Substitutions in a minibinder against an oyster cystatin

The target is cystatin-A-like isoform X1 from Crassostrea virginica: MSVSPVKPCKVVQKQGSPICMKFYGNSMQGKCVKTRVGGLTELKPADAEILAITIEVKDAVEEKVGKKLETYSPVSYKTQVVAGINYFVKVNVGDEYLHLRIFAPLPCTGNPKELTDLQTGKTAEDEIIYF

The starting design is an 84-residue minibinder: GYHSITATVKNPDVIEDIMKFIAKLRGVEVELIIRYDEKNDTYNLTLEVMPSHGVKLSDKELIKNLFKLYKFFRKRGIKPKIRV

Co-folded model of the target and the binder:
């Protein structure tokens, strides 16, 4: 198995557009960008990034479930590329699990992450699926 | 790819719009290839529709989703090409 690094294709830039697509490096002959959109990634265990993101929306989660959450522990997540990123996060809240959908806008917008939906009554074994 | 659609657009805002549109589709993901044509200042988009991770879809279902992308472009006055 020797896979040459796939050279990324990039959009040579936009301006004045509400799209804030980051251009990483000088594109090589990179007049071409290739990305996978819409699909959920493979499951990832919770990491520092998702802990910070999930804490950022804790007040919104508590408001939606109507109670204070003494246990609030992200366990795993999947992502979805959109015009930004949707995070689908499994959170242990003690008696049950929640699945959260958190939208992270493109960084250049300056807008905060937003809890956009949640599902209650989940178990540790329930797979994160699109909602 | 087998279930692909191509379109040429002048306004890159269409790219953000179609990414939002794709995110609402169920069971599919789209490989989006964007080629910028400096000579004409246009963007060539190639979109290949495939099942999401762990999802099984028939060719008929993939073609149905491909036509949703076709309609997206047509509503915006863009005439794409479909390849199946």
């Amino acid at each position: 198995m020797s896979v040459s690094p796939v050279k990324p294709c990039k959009v040579v830039q936009k301006q004045g557009s509400p799209i804030c697509m980051k251009f990483y490096g000088n594109s090589m002959q990179g007049k071409c960008v290739k990305t996978r959109v819409g699909g959920l990634t493979e499951l990832k265990p919770a990491d520092a990034e998702i802990l910070a993101i999930t804490i950022e929306v804790k007040d919104a989660v508590e408001e939606k479930v109507g109670k204070k959450l003494e246990t609030y522990s992200p366990v795993s997540y999947k992502t979805q590329v959109v015009a930004g990123i949707n995070y689908f996060v499994k959170v242990n809240v003690g008696d049950e699990y929640l699945h959260l959908r958190i939208f992270a806008p493109l960084p250049c917008t300056g807008n905060p992450k937003e809890l956009t939906d949640l599902q209650t009554g989940k178990t540790a074994e329930d797979e994160i699926i699109y909602f | 790819g087998y279930h692909s659609i191509t379109a040429t657009v002048k306004n890159p805002d269409v790219i953000e719009d179609i990414m939002k549109f794709i995110a609402k589709l169920r069971g599919v993901e789209v490989e989006l290839i964007i080629r910028y044509d400096e000579k004409n200042d246009t963007y060539n988009l190639t979109l290949e529709v495939m099942p999401s991770h762990g999802v099984k879809l028939s060719d008929k279902e993939l073609i149905k989703n491909l036509f949703k992308l076709y309609k997206f472009f047509r509503k915006r006055g863009i005439k794409p090409k479909i390849r199946v």

The site centres on a target strand running from Cys32 to Val37. Strand 2 of the binder pairs with it through backbone hydrogen bonds, and binder Glu29 and Glu31 form salt bridges with target Arg36 and Lys34, respectively. Alongside, binder helix 1 lies against a mostly nonpolar surface made of target Ile19, Val37, Val82 and Ala83, while a binder loop reaches target Glu42.

All the structures and binding effects here come from computation, not from experiment. Each mutant is made from, and compared with, the best design so far, which I call the template.

Mutant 1. I15L+E16Q changes neighbouring residues in helix 1, where Ile15 grazes target Ile19 and Glu16 rests against target Ile19 and Ala83. The pair is predicted to impair binding, so the starting design remains the template. The mutant cannot be placed reliably on the target, which leaves no new contacts to interpret and no way to tell which substitution is responsible.

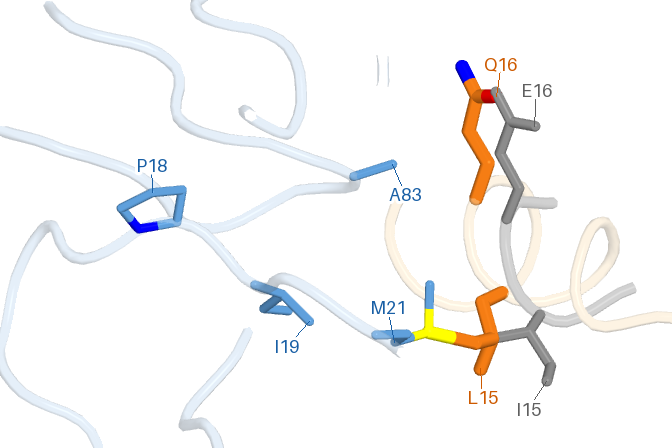
I15L+E16Q near target Pro18, Ile19, Met21 and Ala83, with old side chains in gray, new ones in orange and target residues in blue. Dashes in these pictures mark polar contacts in a single prediction; only those that persist from model to model count as bonds in the text.

Mutant 2. Y36E+M50D puts acids into strands 2 and 3. Binder Tyr36 lies against target Lys31 and shares a backbone hydrogen bond with it, while Met50 touches target Arg36. The mutant ranks about level with the template and is not kept. Glu36 forms a salt bridge with target Lys14, and Asp50 forms one with Arg36. Charged groups pay to shed water when they pair, so these bridges may only make up for the contacts they replace.

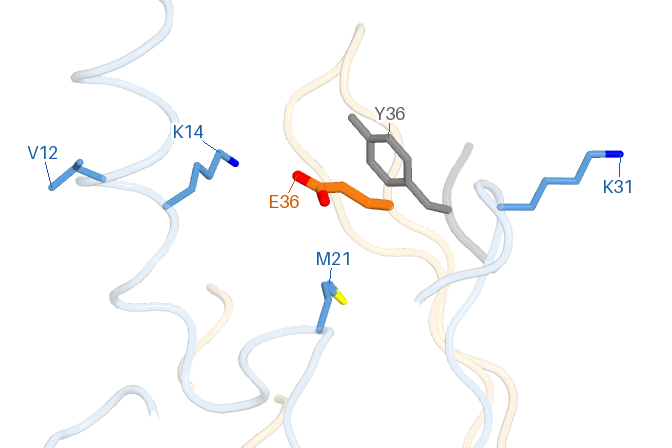
Y36E with target Val12, Lys14, Met21 and Lys31.

Mutant 3. H53Y alters the binder loop where His53 leans on target Glu42. It is predicted to improve binding and becomes the template. Tyr53 keeps that contact and adds a hydrogen bond to Glu42, although binder Glu29 loses touch with target Gly39. A tyrosine hydroxyl is a good donor for a carboxylate and reaches farther than histidine can, which probably accounts for the gain.

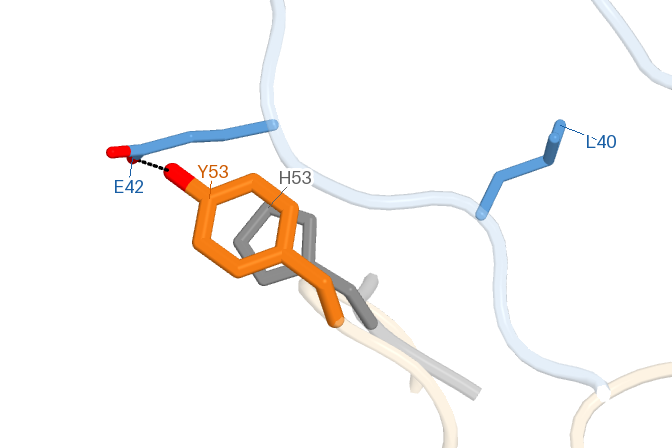
H53Y beside target Leu40 and Glu42.

Mutant 4. A23G+Y43F combines changes in helix 1 and strand 3. Ala23 touches target Val82 and hydrogen-bonds through its backbone to target Gln80, whereas Tyr43 has no lasting contact with the target. This mutant ranks far better, and both substitutions are carried forward. The Gly23 backbone bonds to target Tyr130 as well as Gln80, and binder Glu29 settles against target Arg36 and Gly39. Phe43 stays off the interface. Removing a methyl group may let the helix sit more snugly, but Phe43 could be acting through the binder's fold, so neither gets sole credit.

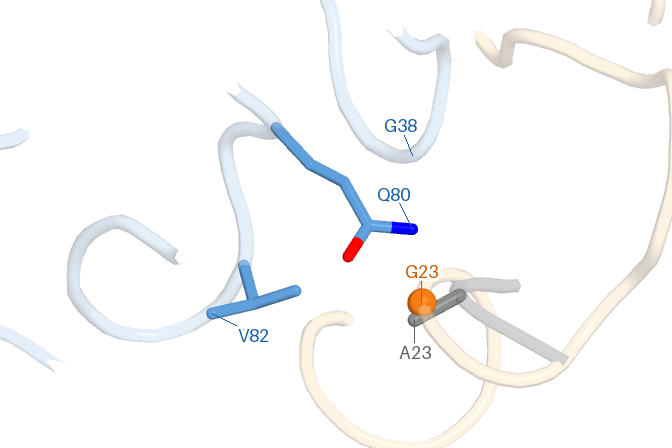
A23G with target Gly38, Gln80 and Val82.

Mutant 5. K10F+P12K affects the start of helix 1, where Pro12 touches target Ile19, and the preceding loop, where Lys10 has no steady partner. Predicted binding is essentially unchanged, and the template stays. Lys12 now lies against target Phe23, as does binder Phe43, while Phe10 finds nothing to hold. This looks like an even exchange of one nonpolar contact surface for another.

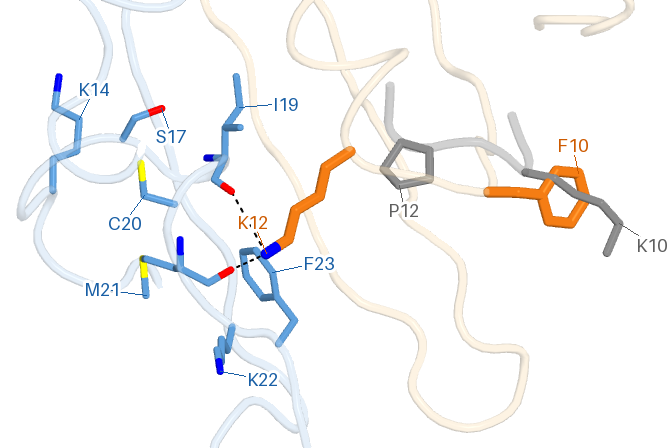
K10F+P12K with nearby target residues, including Ile19, Met21 and Phe23.

Mutant 6. E29F+L32V falls in the pairing strand. Glu29 touches target Gly39 and makes its salt bridge with Arg36, while Leu32 bonds to the backbone of target Thr35 and fits against Thr35 and Val37. The combination is predicted to destabilize the complex and is dropped. Phe29 keeps its neighbours but cannot form the bridge, and Val32 keeps the backbone bond but no longer packs against Thr35. Binder Val28 gains a backbone bond to target Gly39, while the links from binder Glu16 to target Ala83 and from Gly23 to target Tyr130 disappear. The lost charge pair, the shorter side chain or both could be the cause.

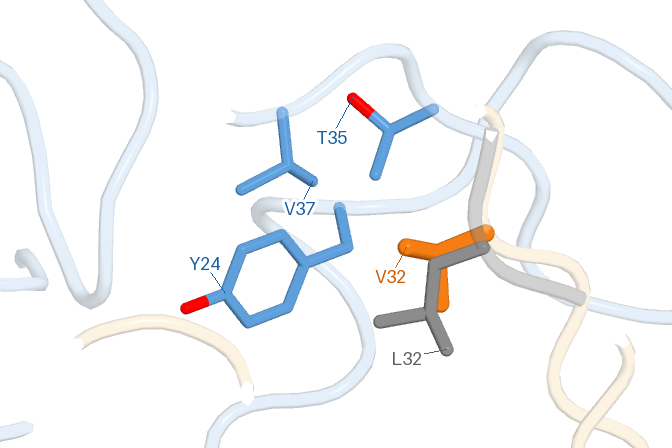
L32V among target Tyr24, Thr35 and Val37.

Mutant 7. E16Y+Y53F replaces Glu16, which touches target Ala83, and Tyr53, the hydrogen-bond partner of target Glu42. The ranking hardly moves, so neither is adopted. Tyr16 contacts target Ala83 and Leu106 and bonds to the backbone of target Met21. Phe53 still rests on Glu42 but lacks the hydroxyl to bond with it. A gain in the helix may be cancelling a loss in the loop, though both effects could simply be small.

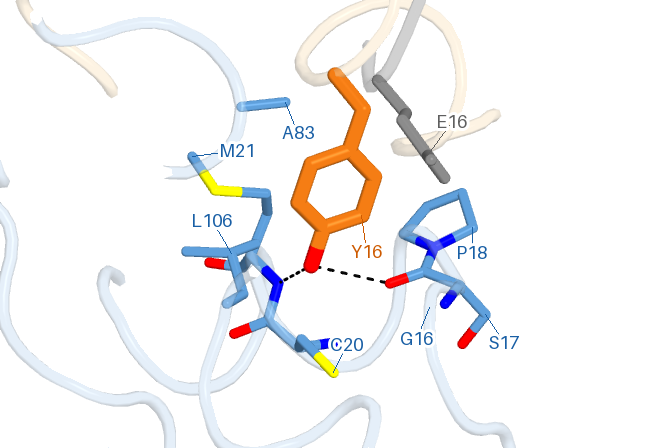
E16Y with surrounding target residues, including Met21, Ala83 and Leu106.

Mutant 8. E31Q+Y53R changes Glu31, which lies against target Lys34 and Arg36 and forms a salt bridge with the lysine, along with Tyr53 at target Glu42. It is predicted to impair binding severely and is discarded. No dependable bound structure emerges, so any explanation rests on chemistry. Removing an acid and adding a base makes the binder more positive near a basic target strand, and it also gives up the tyrosine.

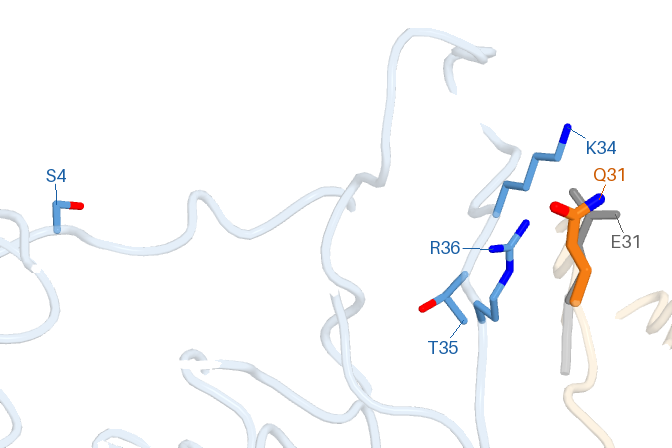
E31Q with target Ser4, Lys34, Thr35 and Arg36.

Mutant 9. E31D shortens that same glutamate beside target Lys34 and Arg36 while preserving its charge. The mutant ranks worse, and Glu31 stays. Asp31 actually forms salt bridges with both basic residues, but binder Tyr53 loses its hydrogen bond and packing with target Glu42. Perhaps the shorter acid draws the binder into a position that pulls the loop away. An added salt bridge has to be weighed against what shifts elsewhere.

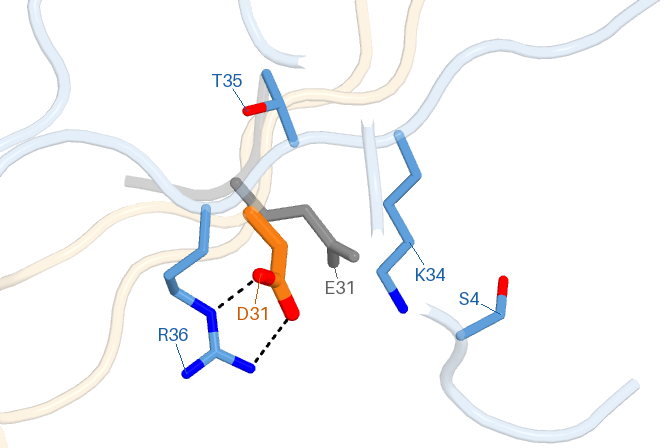
E31D beside target Lys34 and Arg36, with Ser4 and Thr35 also drawn.

Mutant 10. E16Q+E38W removes two acids: Glu16, against target Ala83, and Glu38, a loop residue with no persistent target contact in this template. The pair is predicted to destabilize the complex and is not kept. Gln16 touches target Ile19 and Ala83, and Trp38 finds no partner, so the contacts don't explain the decline. Losing negative charge against a lysine-rich target is one possibility.

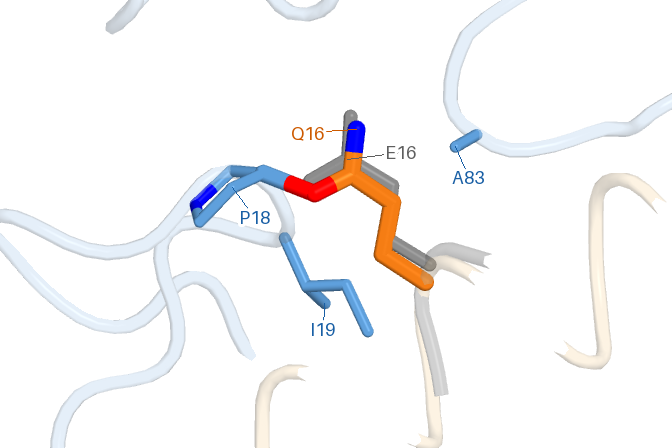
E16Q near target Pro18, Ile19 and Ala83.

Mutant 11. V30A trims a strand 2 residue whose backbone pairs with target Val37. It ranks far worse, and the template keeps its valine. Ala30 makes the same backbone bond, so the contacts alone give no reason. Since this is a single substitution, the side chain clearly matters to the prediction. Beta-branched valine favors strand geometry much more than alanine does, and it may hold this edge in shape or support the binder's core.

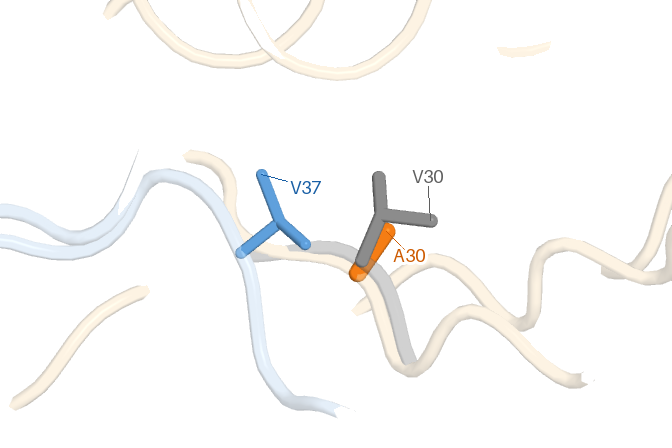
V30A opposite target Val37.

Mutant 12. P12L+E38I replaces Pro12, which sits on target Ile19, and the unengaged loop residue Glu38. The mutant is predicted to impair binding greatly and is set aside. Leu12 has no stable contact, Ile38 reaches target Gln29, and binder Leu32 comes away from target Val37. Weaker nonpolar packing, especially at the centre of the site, is a plausible cause. Proline was replaced without a net penalty in mutant 5, so it does not appear indispensable.

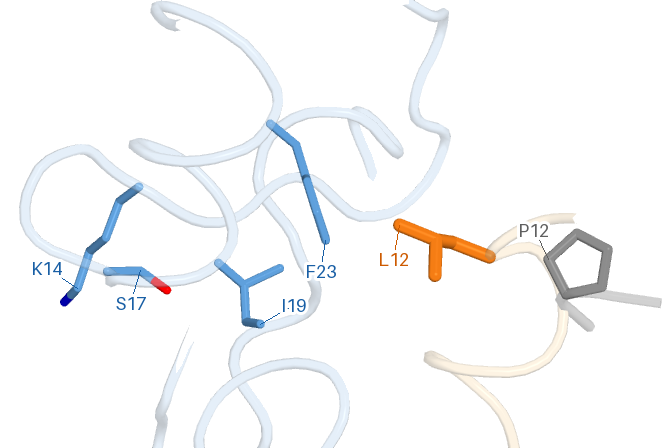
P12L with target Lys14, Ser17, Ile19 and Phe23.

Mutant 13. K10P+K20N exchanges two lysines. Lys10 is in a loop without a regular target contact, and Lys20 in helix 1 leans on target Ala83. The pair is predicted to stabilize the complex, and both enter the template. Asn20 keeps the contact and adds a hydrogen bond to the Ala83 backbone, a job that suits a short amide. Pro10 does not engage the target but might stiffen its loop, so either change could contribute.

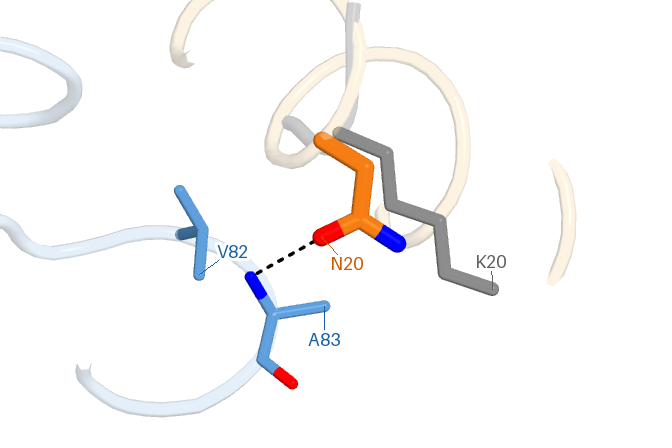
K20N beside target Val82 and Ala83.

Mutant 14. N20E turns the new asparagine, bonded to the backbone of target Ala83, into an acid. This ranks worse, so Asn20 is retained. Glu20 is modelled with both the packing and a backbone hydrogen bond, but binder Glu16 loses its contact with Ala83. Having a bond here is evidently not enough. Two glutamates one helical turn apart may repel each other, a problem the neutral amide would avoid.

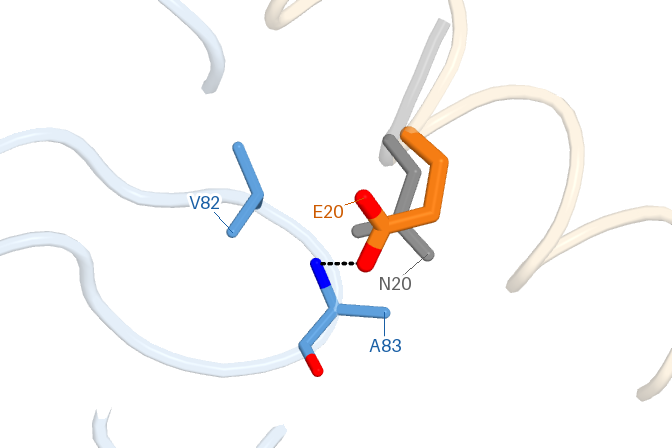
N20E with target Val82 and Ala83.

Mutant 15. E16W+V28L enlarges Glu16, now touching target Ile19, Ala83 and Leu106, and Val28, which brushes target Gly38 and Gly39 from strand 2. Predicted binding stays about the same, and the template is unchanged. Trp16 contacts target Phe23, Ala83 and Leu106, Leu28 only skims the surface, and binder Ile34 loses target Pro18. The extra bulk seems to rearrange the packing without improving it.

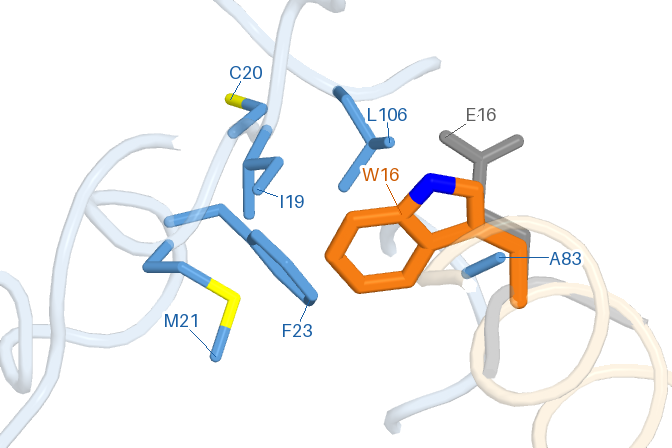
E16W among target residues including Ile19, Phe23, Ala83 and Leu106.

Mutant 16. G23P+I34L changes Gly23, whose backbone bonds to target Gln80, and Ile34, which touches target Pro18 and pairs with the backbone of target Val33. It is predicted to destabilize the complex sharply and is rejected. Pro23 touches target Val82 but loses the Gln80 bond, while Leu34 keeps its strand pairing and switches to target Phe23. Farther off, binder Glu31 stops packing against target Arg36, and Tyr53 separates from target Glu42. Proline is the natural suspect, because it lacks a backbone NH and distorts helices, but it is not tested alone.

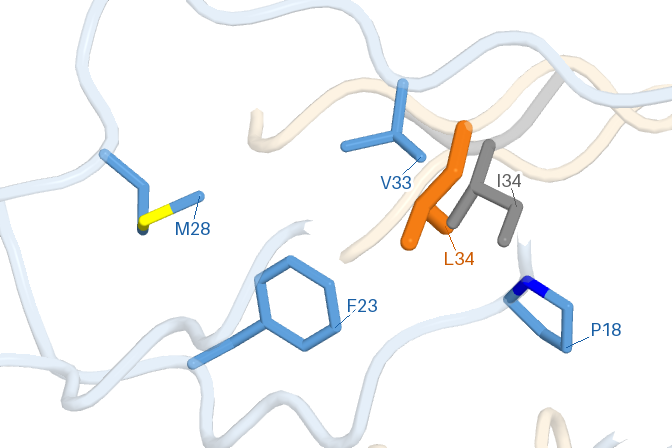
I34L with target Pro18, Phe23, Met28 and Val33.

Mutant 17. I22V+L32K alters two residues that meet at target Val37, Ile22 from the helix and Leu32 from the strand, the latter also engaging target Thr35. The mutant ranks far worse and is not carried forward. Its position on the target is too uncertain to read contacts from. A lysine would probably be costly to bury in this nonpolar cluster, and the smaller valine could leave a gap.

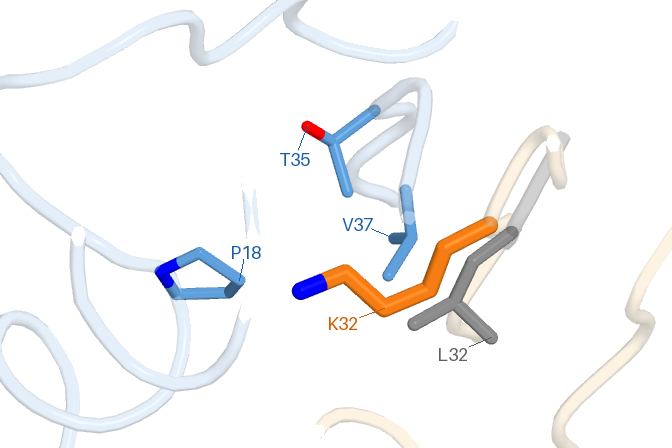
L32K, with the mutant laid onto the template's pose, near target Pro18, Thr35 and Val37.

Mutant 18. Y36F+S52A removes two hydroxyls. In this template Tyr36 lies against target Met28, and loop residue Ser52 lightly touches target Gly39 and Leu40. The result is a near tie in ranking, and the template stands. Phe36 keeps the Met28 contact and Ala52 still grazes Gly39, suggesting that neither hydroxyl contributes much.

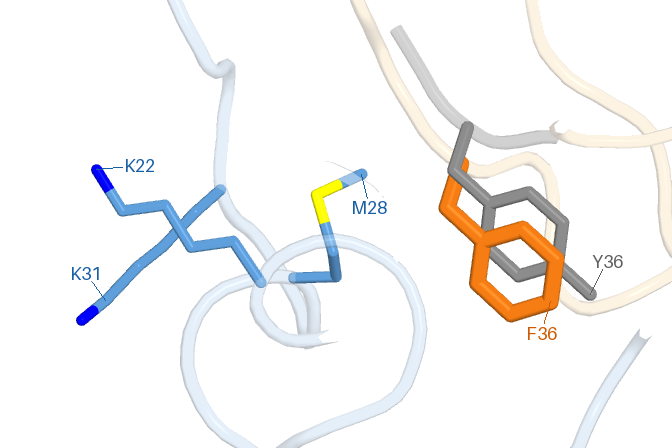
Y36F with target Lys22, Met28 and Lys31.

Mutant 19. M19L replaces the helix 1 methionine that spans target Val37, Val82 and Ala83. It is predicted to impair binding, so Met19 stays. Leu19 touches the same residues, and the contacts therefore don't account for the difference. The longer, unbranched methionine may simply follow this surface more closely than leucine can.

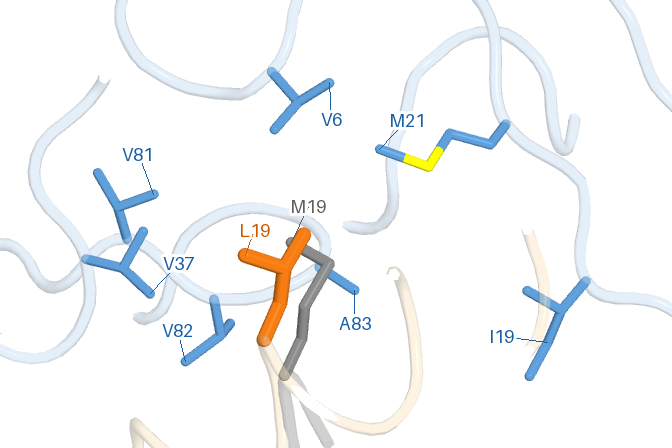
M19L surrounded by target residues including Val37, Val82 and Ala83.

The best design overall is mutant 13, which carries K10P+K20N+A23G+Y43F+H53Y relative to the start. It ranks far better than the starting design, and its interface is predicted with confidence.

Its sequence is: GYHSITATVPNPDVIEDIMNFIGKLRGVEVELIIRYDEKNDTFNLTLEVMPSYGVKLSDKELIKNLFKLYKFFRKRGIKPKIRV

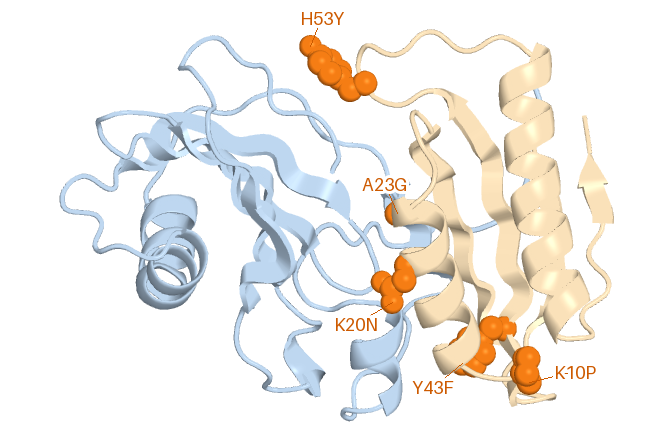
The whole final complex, with the target in pale blue, the binder in pale orange and the side chains that differ from the start as orange spheres.

For this target, the predictions favor a binder strand that pairs with target Val33, Thr35 and Val37 through binder Ile34, Leu32 and Val30. Valine is strongly preferred to alanine at position 30, even though its modelled contact is through the backbone. Around target Val37, they favor nonpolar side chains at binder positions 19, 22 and 32, with methionine ahead of leucine at 19. Facing target Lys34 and Arg36, they favor keeping acids at binder positions 29 and 31, with glutamate ahead of aspartate at 31.

Around that core, the clearest predicted gain is binder Tyr53 bonding to target Glu42. The favored helix has a neutral Asn20 against the backbone of target Ala83 and a small Gly23 next to target Gln80, though each arrived with a second substitution. Binder positions 16 and 36 look more permissive, taking other aromatic side chains with little net change in double mutants. The changes to avoid are alanine at 30, aspartate at 31, leucine at 19 and glutamate at 20 and, on the less direct evidence of paired substitutions, proline at 23, a charge at 32 and loss of the acids facing the target's basic strand.